# Reading the interface of an MftB minibinder

The target is the mycofactocin binding protein MftB from Microbacteriaceae.

Target sequence: MSAPLPEDWIAATGLWPVHDDVANVVVPDHVLADPNLSLIAKGLFTLLVAEQGQPVNPFDDPYEDVADIQAAVDELVEAGLALRVVKP

Starting binder sequence: DNLKLNLSKEEIEEIVEIMEITLEKVKGFSKKEKEKYVDPILTEMQIYIVAFRRSAKREKSPKIKKEKEELTQKLIDLYKEMKKLQ

Every structure here is computed, and every binding outcome is inferred from those models rather than measured.

## The central helix and the N-terminal strand

Round 1. How does binding shift, if at all, with Ile49Tyr in the binder's central helix, helix 2?

Result: Predicted binding shifts sharply downward. Ile49 rests against target Tyr63, whereas the tyrosine variant cannot be placed reliably on the target. The larger ring probably lacks room. The parent sequence, meaning the best design so far, remains the starting one.

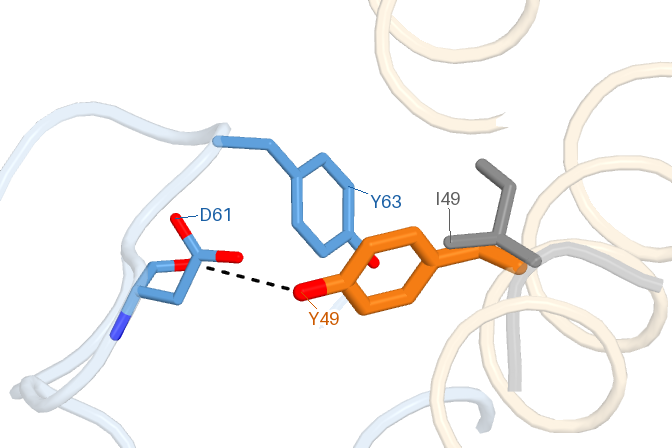
Ile49Tyr near target Asp61 and Tyr63, with the old side chain in gray, the new one in orange and target residues in blue. Throughout, dashed lines are the polar contacts of just the one model drawn; the text follows the consensus of the predictions, so the two can differ.

Round 2. With Asp1Ser at the tip of the binder's strand, is binding tightened or loosened?

Result: Tightened considerably, by the look of the model. Serine keeps the backbone hydrogen bonds to target Val27 and Asp29, though contact with target Leu32 goes. It also removes a negative charge beside Asp29, and relief of that repulsion is the likely benefit. Ser1 joins the parent sequence.

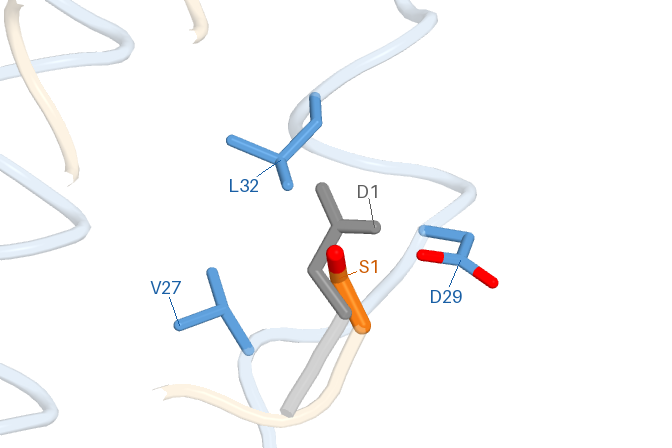
Asp1Ser with target Val27, Asp29 and Leu32.

Round 3. Does Arg54Gln in helix 2 make the association less stable?

Result: No, it is predicted to become more stable. Arginine forms a salt bridge with target Glu51 and a hydrogen bond to the backbone of target Ala50. Glutamine lies against Ala50 and hydrogen-bonds to Glu51, while binder Lys57 takes up a salt bridge to that glutamate. The shorter, neutral residue may let these neighbors share the site better, although contacts elsewhere also shift. Gln54 is carried forward.

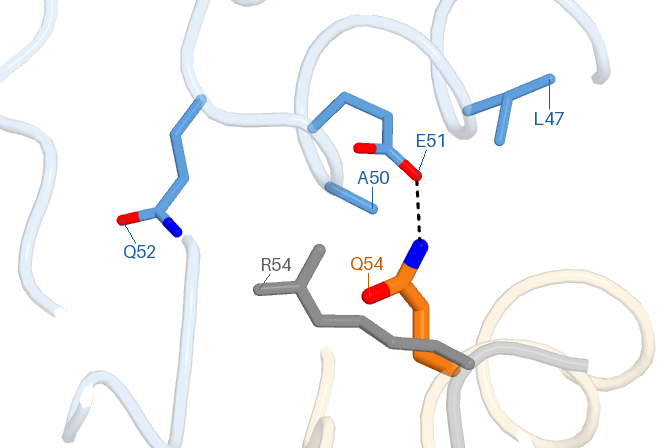
Arg54Gln with target Leu47, Ala50, Glu51 and Gln52.

Round 4. Would you expect Val50Trp in helix 2, together with Lys80Leu in helix 3, to destabilize the complex?

Result: Yes, severe destabilization is predicted, with no dependable bound arrangement. In the parent sequence, Val50 nestles against target Thr46 and Leu47, while Lys80 only grazes target Tyr63. Crowding by tryptophan is plausible, but the two mutations cannot be judged separately. Neither is kept.

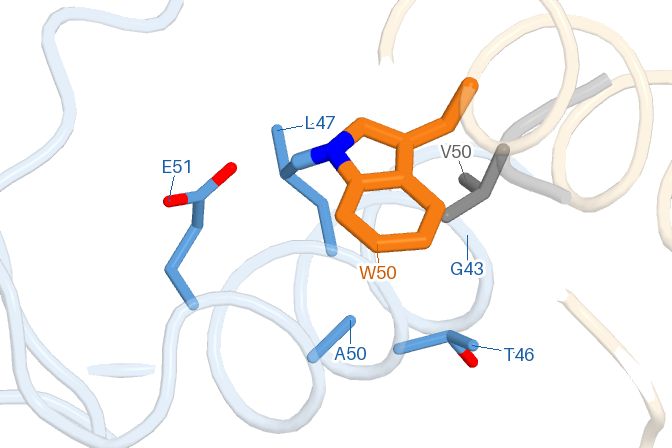
Val50Trp with target Gly43, Thr46, Leu47, Ala50 and Glu51.

Round 5. Does Asn6Ile, in the loop after the binder's strand, damage the interface?

Result: Yes, predicted binding suffers. Asparagine only brushes target Ala23, and isoleucine makes fuller contact with it, so the contacts do not explain the decline. Asn6 stays.

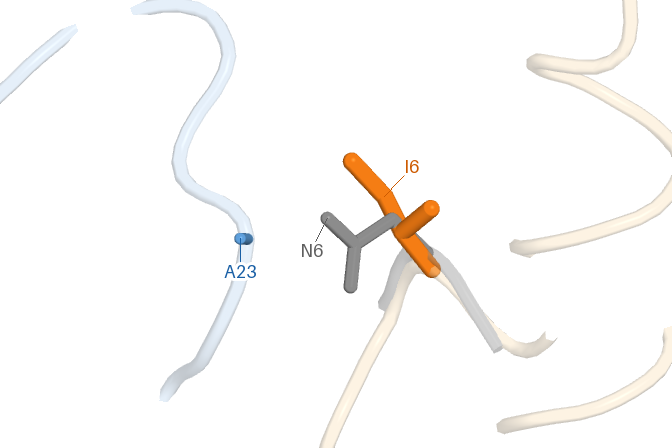
Asn6Ile beside target Ala23.

Round 6. How do the strand mutations Asn2Ala and Leu3Asn look for binding?

Result: Very poor; modelled binding deteriorates steeply. Asn2 hydrogen-bonds to target Asn24, while Leu3 pairs its backbone with target Val25 and lies against both Val25 and Val27. Neither replacement holds a consistent contact, and binder Ser1 loses its bonds to target Val27 and Asp29. The strand seems to peel away, suggesting that backbone pairing needs support from one or both side chains. The pair is dropped.

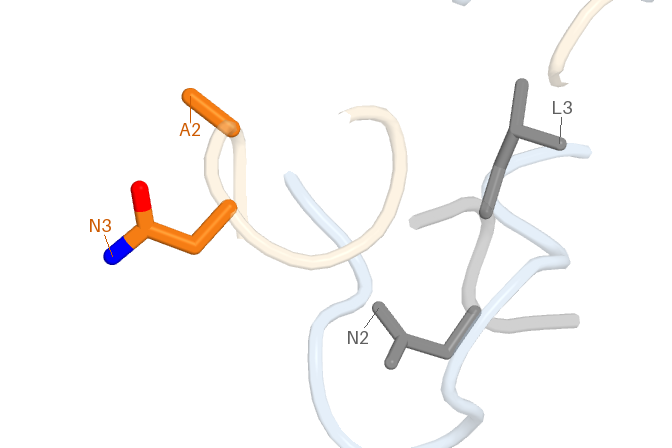
Asn2Ala and Leu3Asn, with the earlier binder overlaid on the new pose.

## The helical face and the loop beside the strand

Round 7. Which way, if any, does binding move with Thr43Leu and Tyr48Asp in helix 2?

Result: It moves upward in the prediction. Thr43 only skims target Leu32, Leu39 and Lys42, whereas leucine settles against Leu32 and Lys42. Binder Ile47 gains contact with target Thr46, and binder Asn6 with target Ala23, though binder Tyr79 loses target Leu39. Position 48 has no lasting target contact in either form. Better nonpolar packing is a reasonable explanation, but the gain belongs to the pair, and both enter the parent sequence.

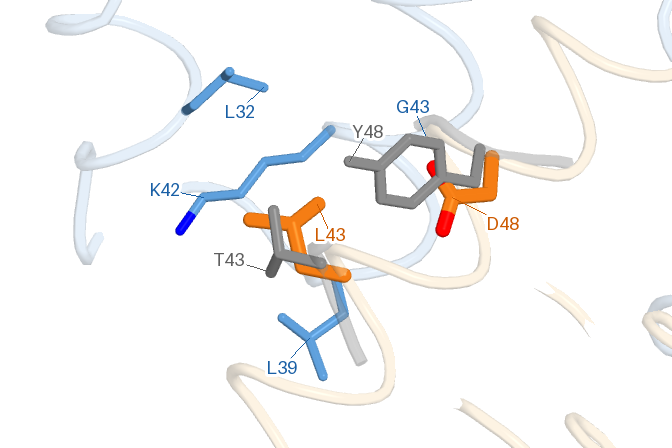
Thr43Leu and Tyr48Asp with target Leu32, Leu39, Lys42 and Gly43.

Round 8. Does Lys80Arg in helix 3 tighten or loosen binding?

Result: Seemingly neither, according to the model. Lysine leans on target Tyr63, and arginine keeps the positive charge while touching that ring more lightly. Close packing here may matter little. Lys80 stays.

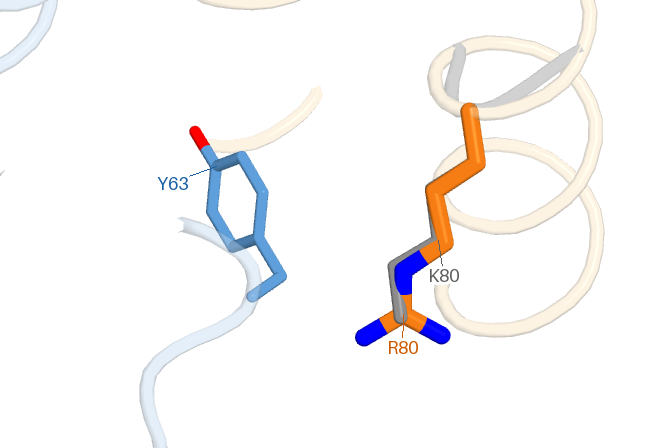
Lys80Arg beside target Tyr63.

Round 9. Is the association less stable with Arg53Phe in helix 2?

Result: Yes, it is predicted to be far less stable, and no trustworthy binding mode emerges. Arg53 makes a salt bridge with target Asp61, hydrogen-bonds to its backbone and lies along target Tyr63. Phenylalanine could offer packing but has neither charge nor a hydrogen-bond donor, which probably explains the loss. Arg53 is retained.

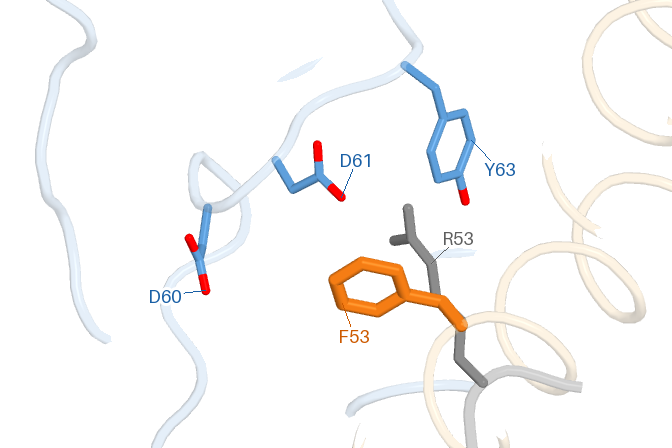
Arg53Phe with target Asp60, Asp61 and Tyr63.

Round 10. Would you expect Asn6Asp in the binder's loop to destabilize the complex?

Result: No, computed stability stays about the same. Asn6 now sits against target Ala23, and aspartate makes fainter contact. Set beside the isoleucine result, this suggests that a small polar residue suits the loop, however closely it touches. The parent sequence is unchanged.

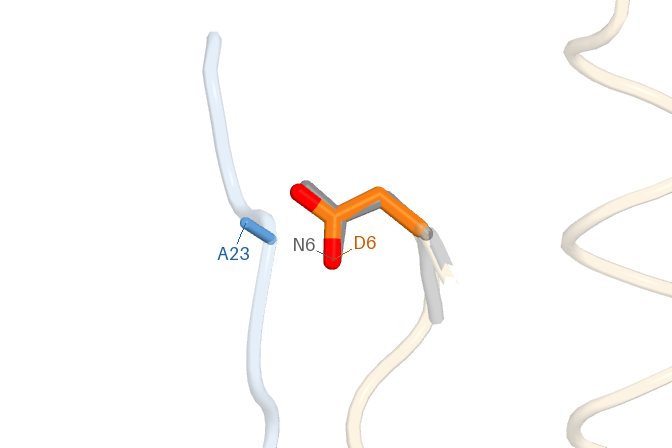
Asn6Asp beside target Ala23.

Round 11. Does Leu5Phe, in the same loop, harm the interface?

Result: Yes, binding is expected to suffer. Phenylalanine preserves leucine's backbone hydrogen bond with target Ala23 and its packing against Ala23 and Val25, and it also reaches target Ala50. Binder Leu3, however, trades target Val27 for Ala50. The ring may nudge the strand out of its preferred seat. Leu5 stays.

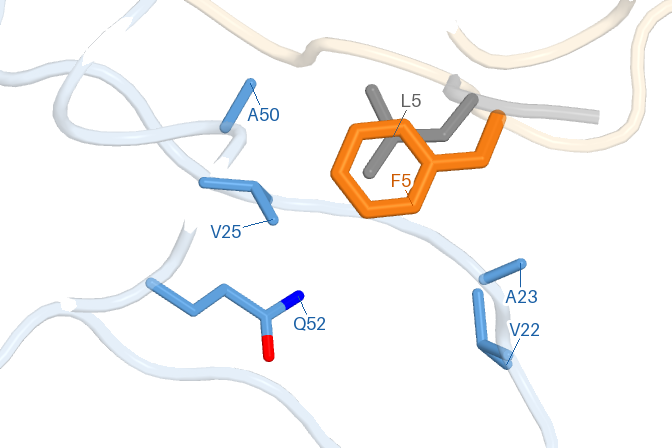
Leu5Phe with target Val22, Ala23, Val25, Ala50 and Gln52.

Round 12. How does Leu42Val in helix 2 look for binding?

Result: Unremarkable, with predicted binding essentially unchanged. Like leucine, the smaller valine reaches target Leu39, which may be all this position needs. Binder Leu43 loses target Leu32, and binder Gln46 loses its hydrogen bond to the backbone of target Gly43, without evident cost. The parent sequence keeps Leu42.

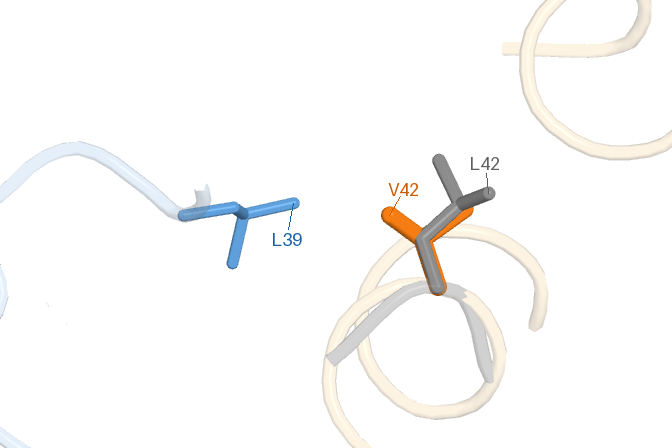
Leu42Val beside target Leu39.

## The interface rim and the target's Tyr63 loop

Round 13. How does binding respond to Asn2Leu in the strand combined with Tyr79Arg in helix 3?

Result: It shifts far downward in the model. Leu2 rests on target Asn24, which Asn2 now only grazes. Tyr79 lies against target Tyr63 and Glu64 and hydrogen-bonds to the latter; arginine replaces all this with a salt bridge to Glu64. Binder Leu3, Leu43 and Gln46 also lose interactions. A charge pair may be a poor substitute for aromatic packing, though neither mutation is tested alone. Both are discarded.

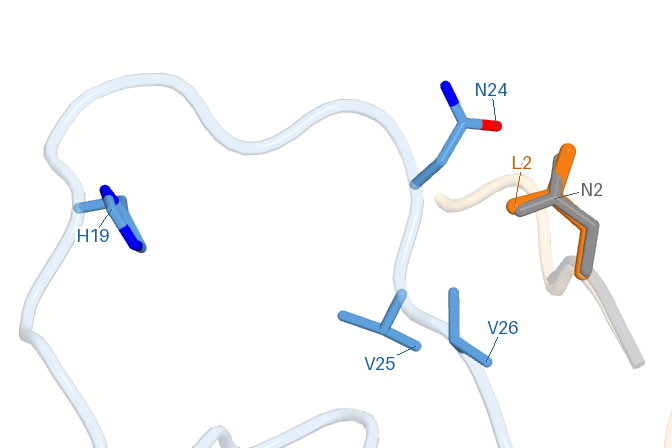
Asn2Leu with target His19, Asn24, Val25 and Val26.

Round 14. With Ile47Leu and Arg58His in helix 2, is binding tightened or loosened?

Result: Neither, as far as the prediction shows. Leucine covers target Leu32 and Thr46 just as isoleucine does. Histidine gives up arginine's hydrogen bond to the backbone of target Val22. Meanwhile, binder Leu5 gains target Ala50 and binder Leu3 loses target Val27. The Arg58 bond looks dispensable, unless the changes offset each other. Neither mutation is adopted.

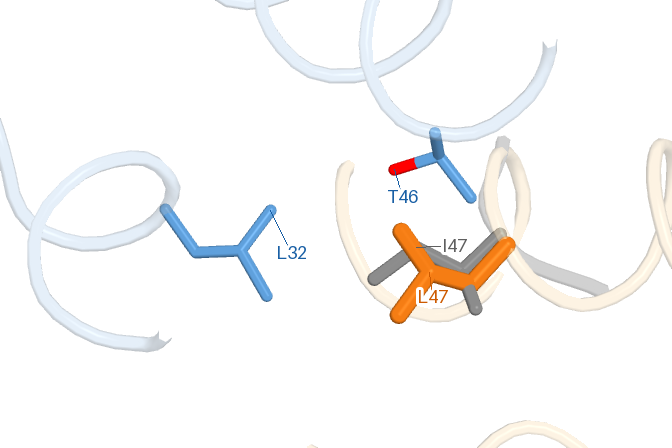
Ile47Leu with target Leu32 and Thr46.

Round 15. Do Lys57Gln in helix 2 and Ile76Ala in helix 3 make the association less stable?

Result: Yes, the modelled association is much less stable. The salt bridge from Lys57 to target Glu51 dwindles to a glancing contact. Ala76 still meets target Tyr63, but offers less nonpolar surface than isoleucine. Lost charge pairing, thinner packing or both could be responsible. The parent sequence stands.

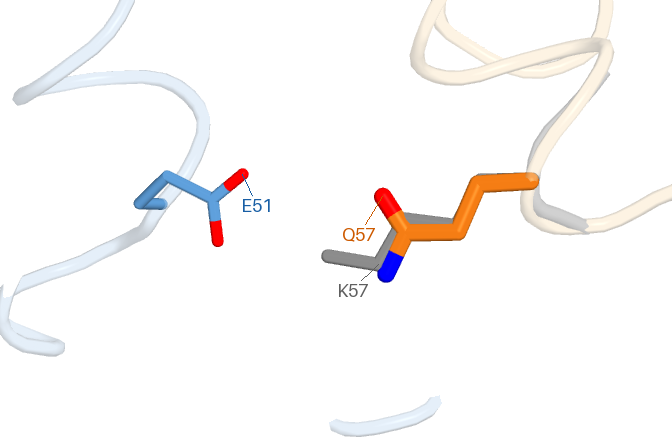
Lys57Gln beside target Glu51.

Round 16. Would you expect Asp39Glu in the binder's helix 2 to destabilize the complex?

Result: No, its predicted stability is about the same. Binder Asp39 contacts target Leu39; glutamate touches it more lightly, and binder Gln46 gains a hydrogen bond to target Glu64. Either length of acidic side chain appears acceptable. Asp39 remains.

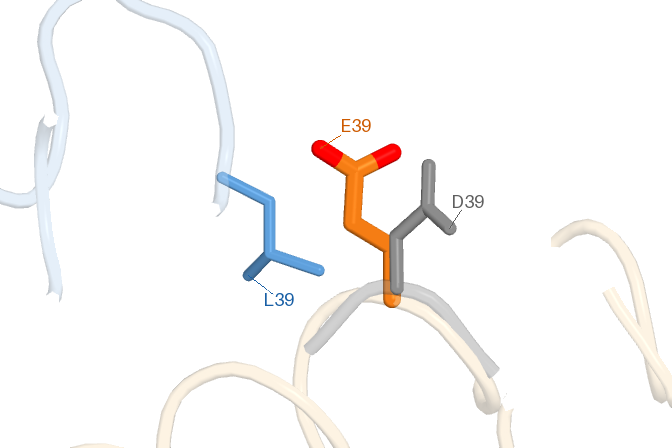
Binder mutation Asp39Glu beside target Leu39.

Round 17. Does Asn2Glu in the strand damage the interface?

Result: No, binding is predicted to hold. Asparagine skims target Asn24, Val25 and Val26, while glutamate sits more fully against Asn24. Elsewhere, binder Leu43 loses target Leu32. Position 2 apparently does not require asparagine, but with no clear gain the mutation is left out.

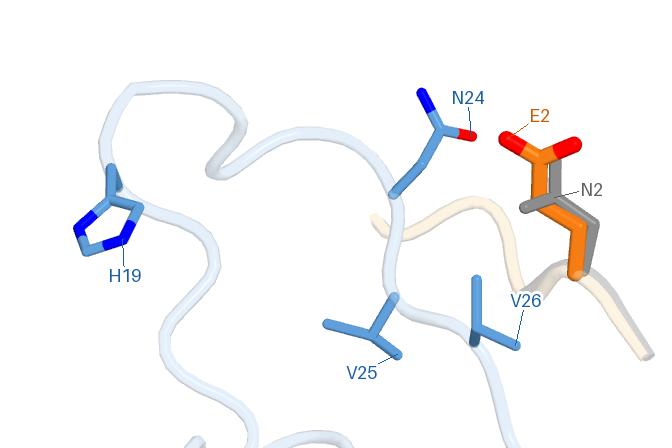
Asn2Glu with target His19, Asn24, Val25 and Val26.

Round 18. How do Ile49Met in helix 2 and Tyr79His in helix 3 look for binding?

Result: Poor; computed binding deteriorates. Methionine keeps isoleucine's contact with target Tyr63. Histidine loses tyrosine's packing against that ring and its hydrogen bond to target Glu64, which it only brushes. Binder Gln46 leaves target Gly43 to hydrogen-bond with Tyr63 and Glu64, and binder Leu3 loses target Val27. Both variants lacking Tyr79 fare worse, which points to that residue, although each carries a second mutation. This pair is not kept.

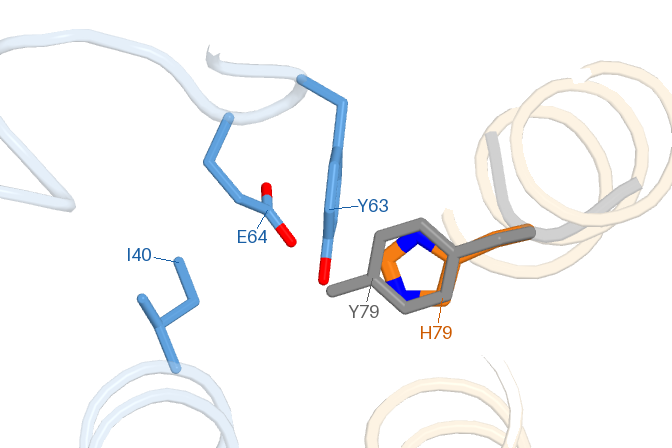
Tyr79His with target Ile40, Tyr63 and Glu64.

## The whole interface

The best design overall carries Asp1Ser, Thr43Leu, Tyr48Asp and Arg54Gln. It is predicted to bind far better than the starting sequence, and its interface is modelled with confidence.

Final binder sequence: SNLKLNLSKEEIEEIVEIMEITLEKVKGFSKKEKEKYVDPILLEMQIDIVAFRQSAKREKSPKIKKEKEELTQKLIDLYKEMKKLQ

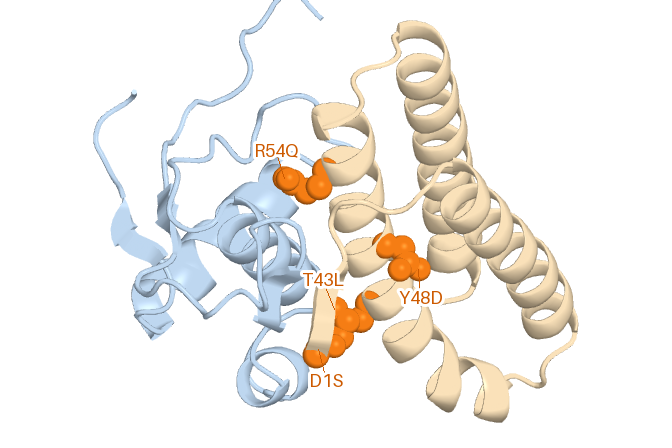
The final complex, with the target in pale blue, the binder in pale orange and side chains that differ from the start as orange spheres.

The predictions favor a binder whose residues 1, 3 and 5 pair through their backbones with target Val27, Val25 and Ala23. A small neutral residue suits position 1, beside target Asp29. Leucines suit positions 3 and 5, and a small polar residue suits position 6.

Along helix 2, they favor moderately sized aliphatic side chains at 42, 43, 47 and 50, covering target Leu39, Leu32, Thr46 and Leu47. Polar partners complete this face: binder Arg53 for target Asp61, and binder Gln54 and Lys57 for target Glu51. Binder Ile49, Ile76 and Tyr79 gather around target Tyr63, while Tyr79 and Lys83 engage target Glu64. The evidence for positions 3, 43, 47, 50, 57, 76 and 79 comes from paired mutations, and Lys83 is never varied.

The models argue against an acid at binder position 1, isoleucine at 6, and aromatic rings at 5, 49, 53 and probably 50. Conservative swaps at 39, 42 and 80 leave predicted binding about where it is.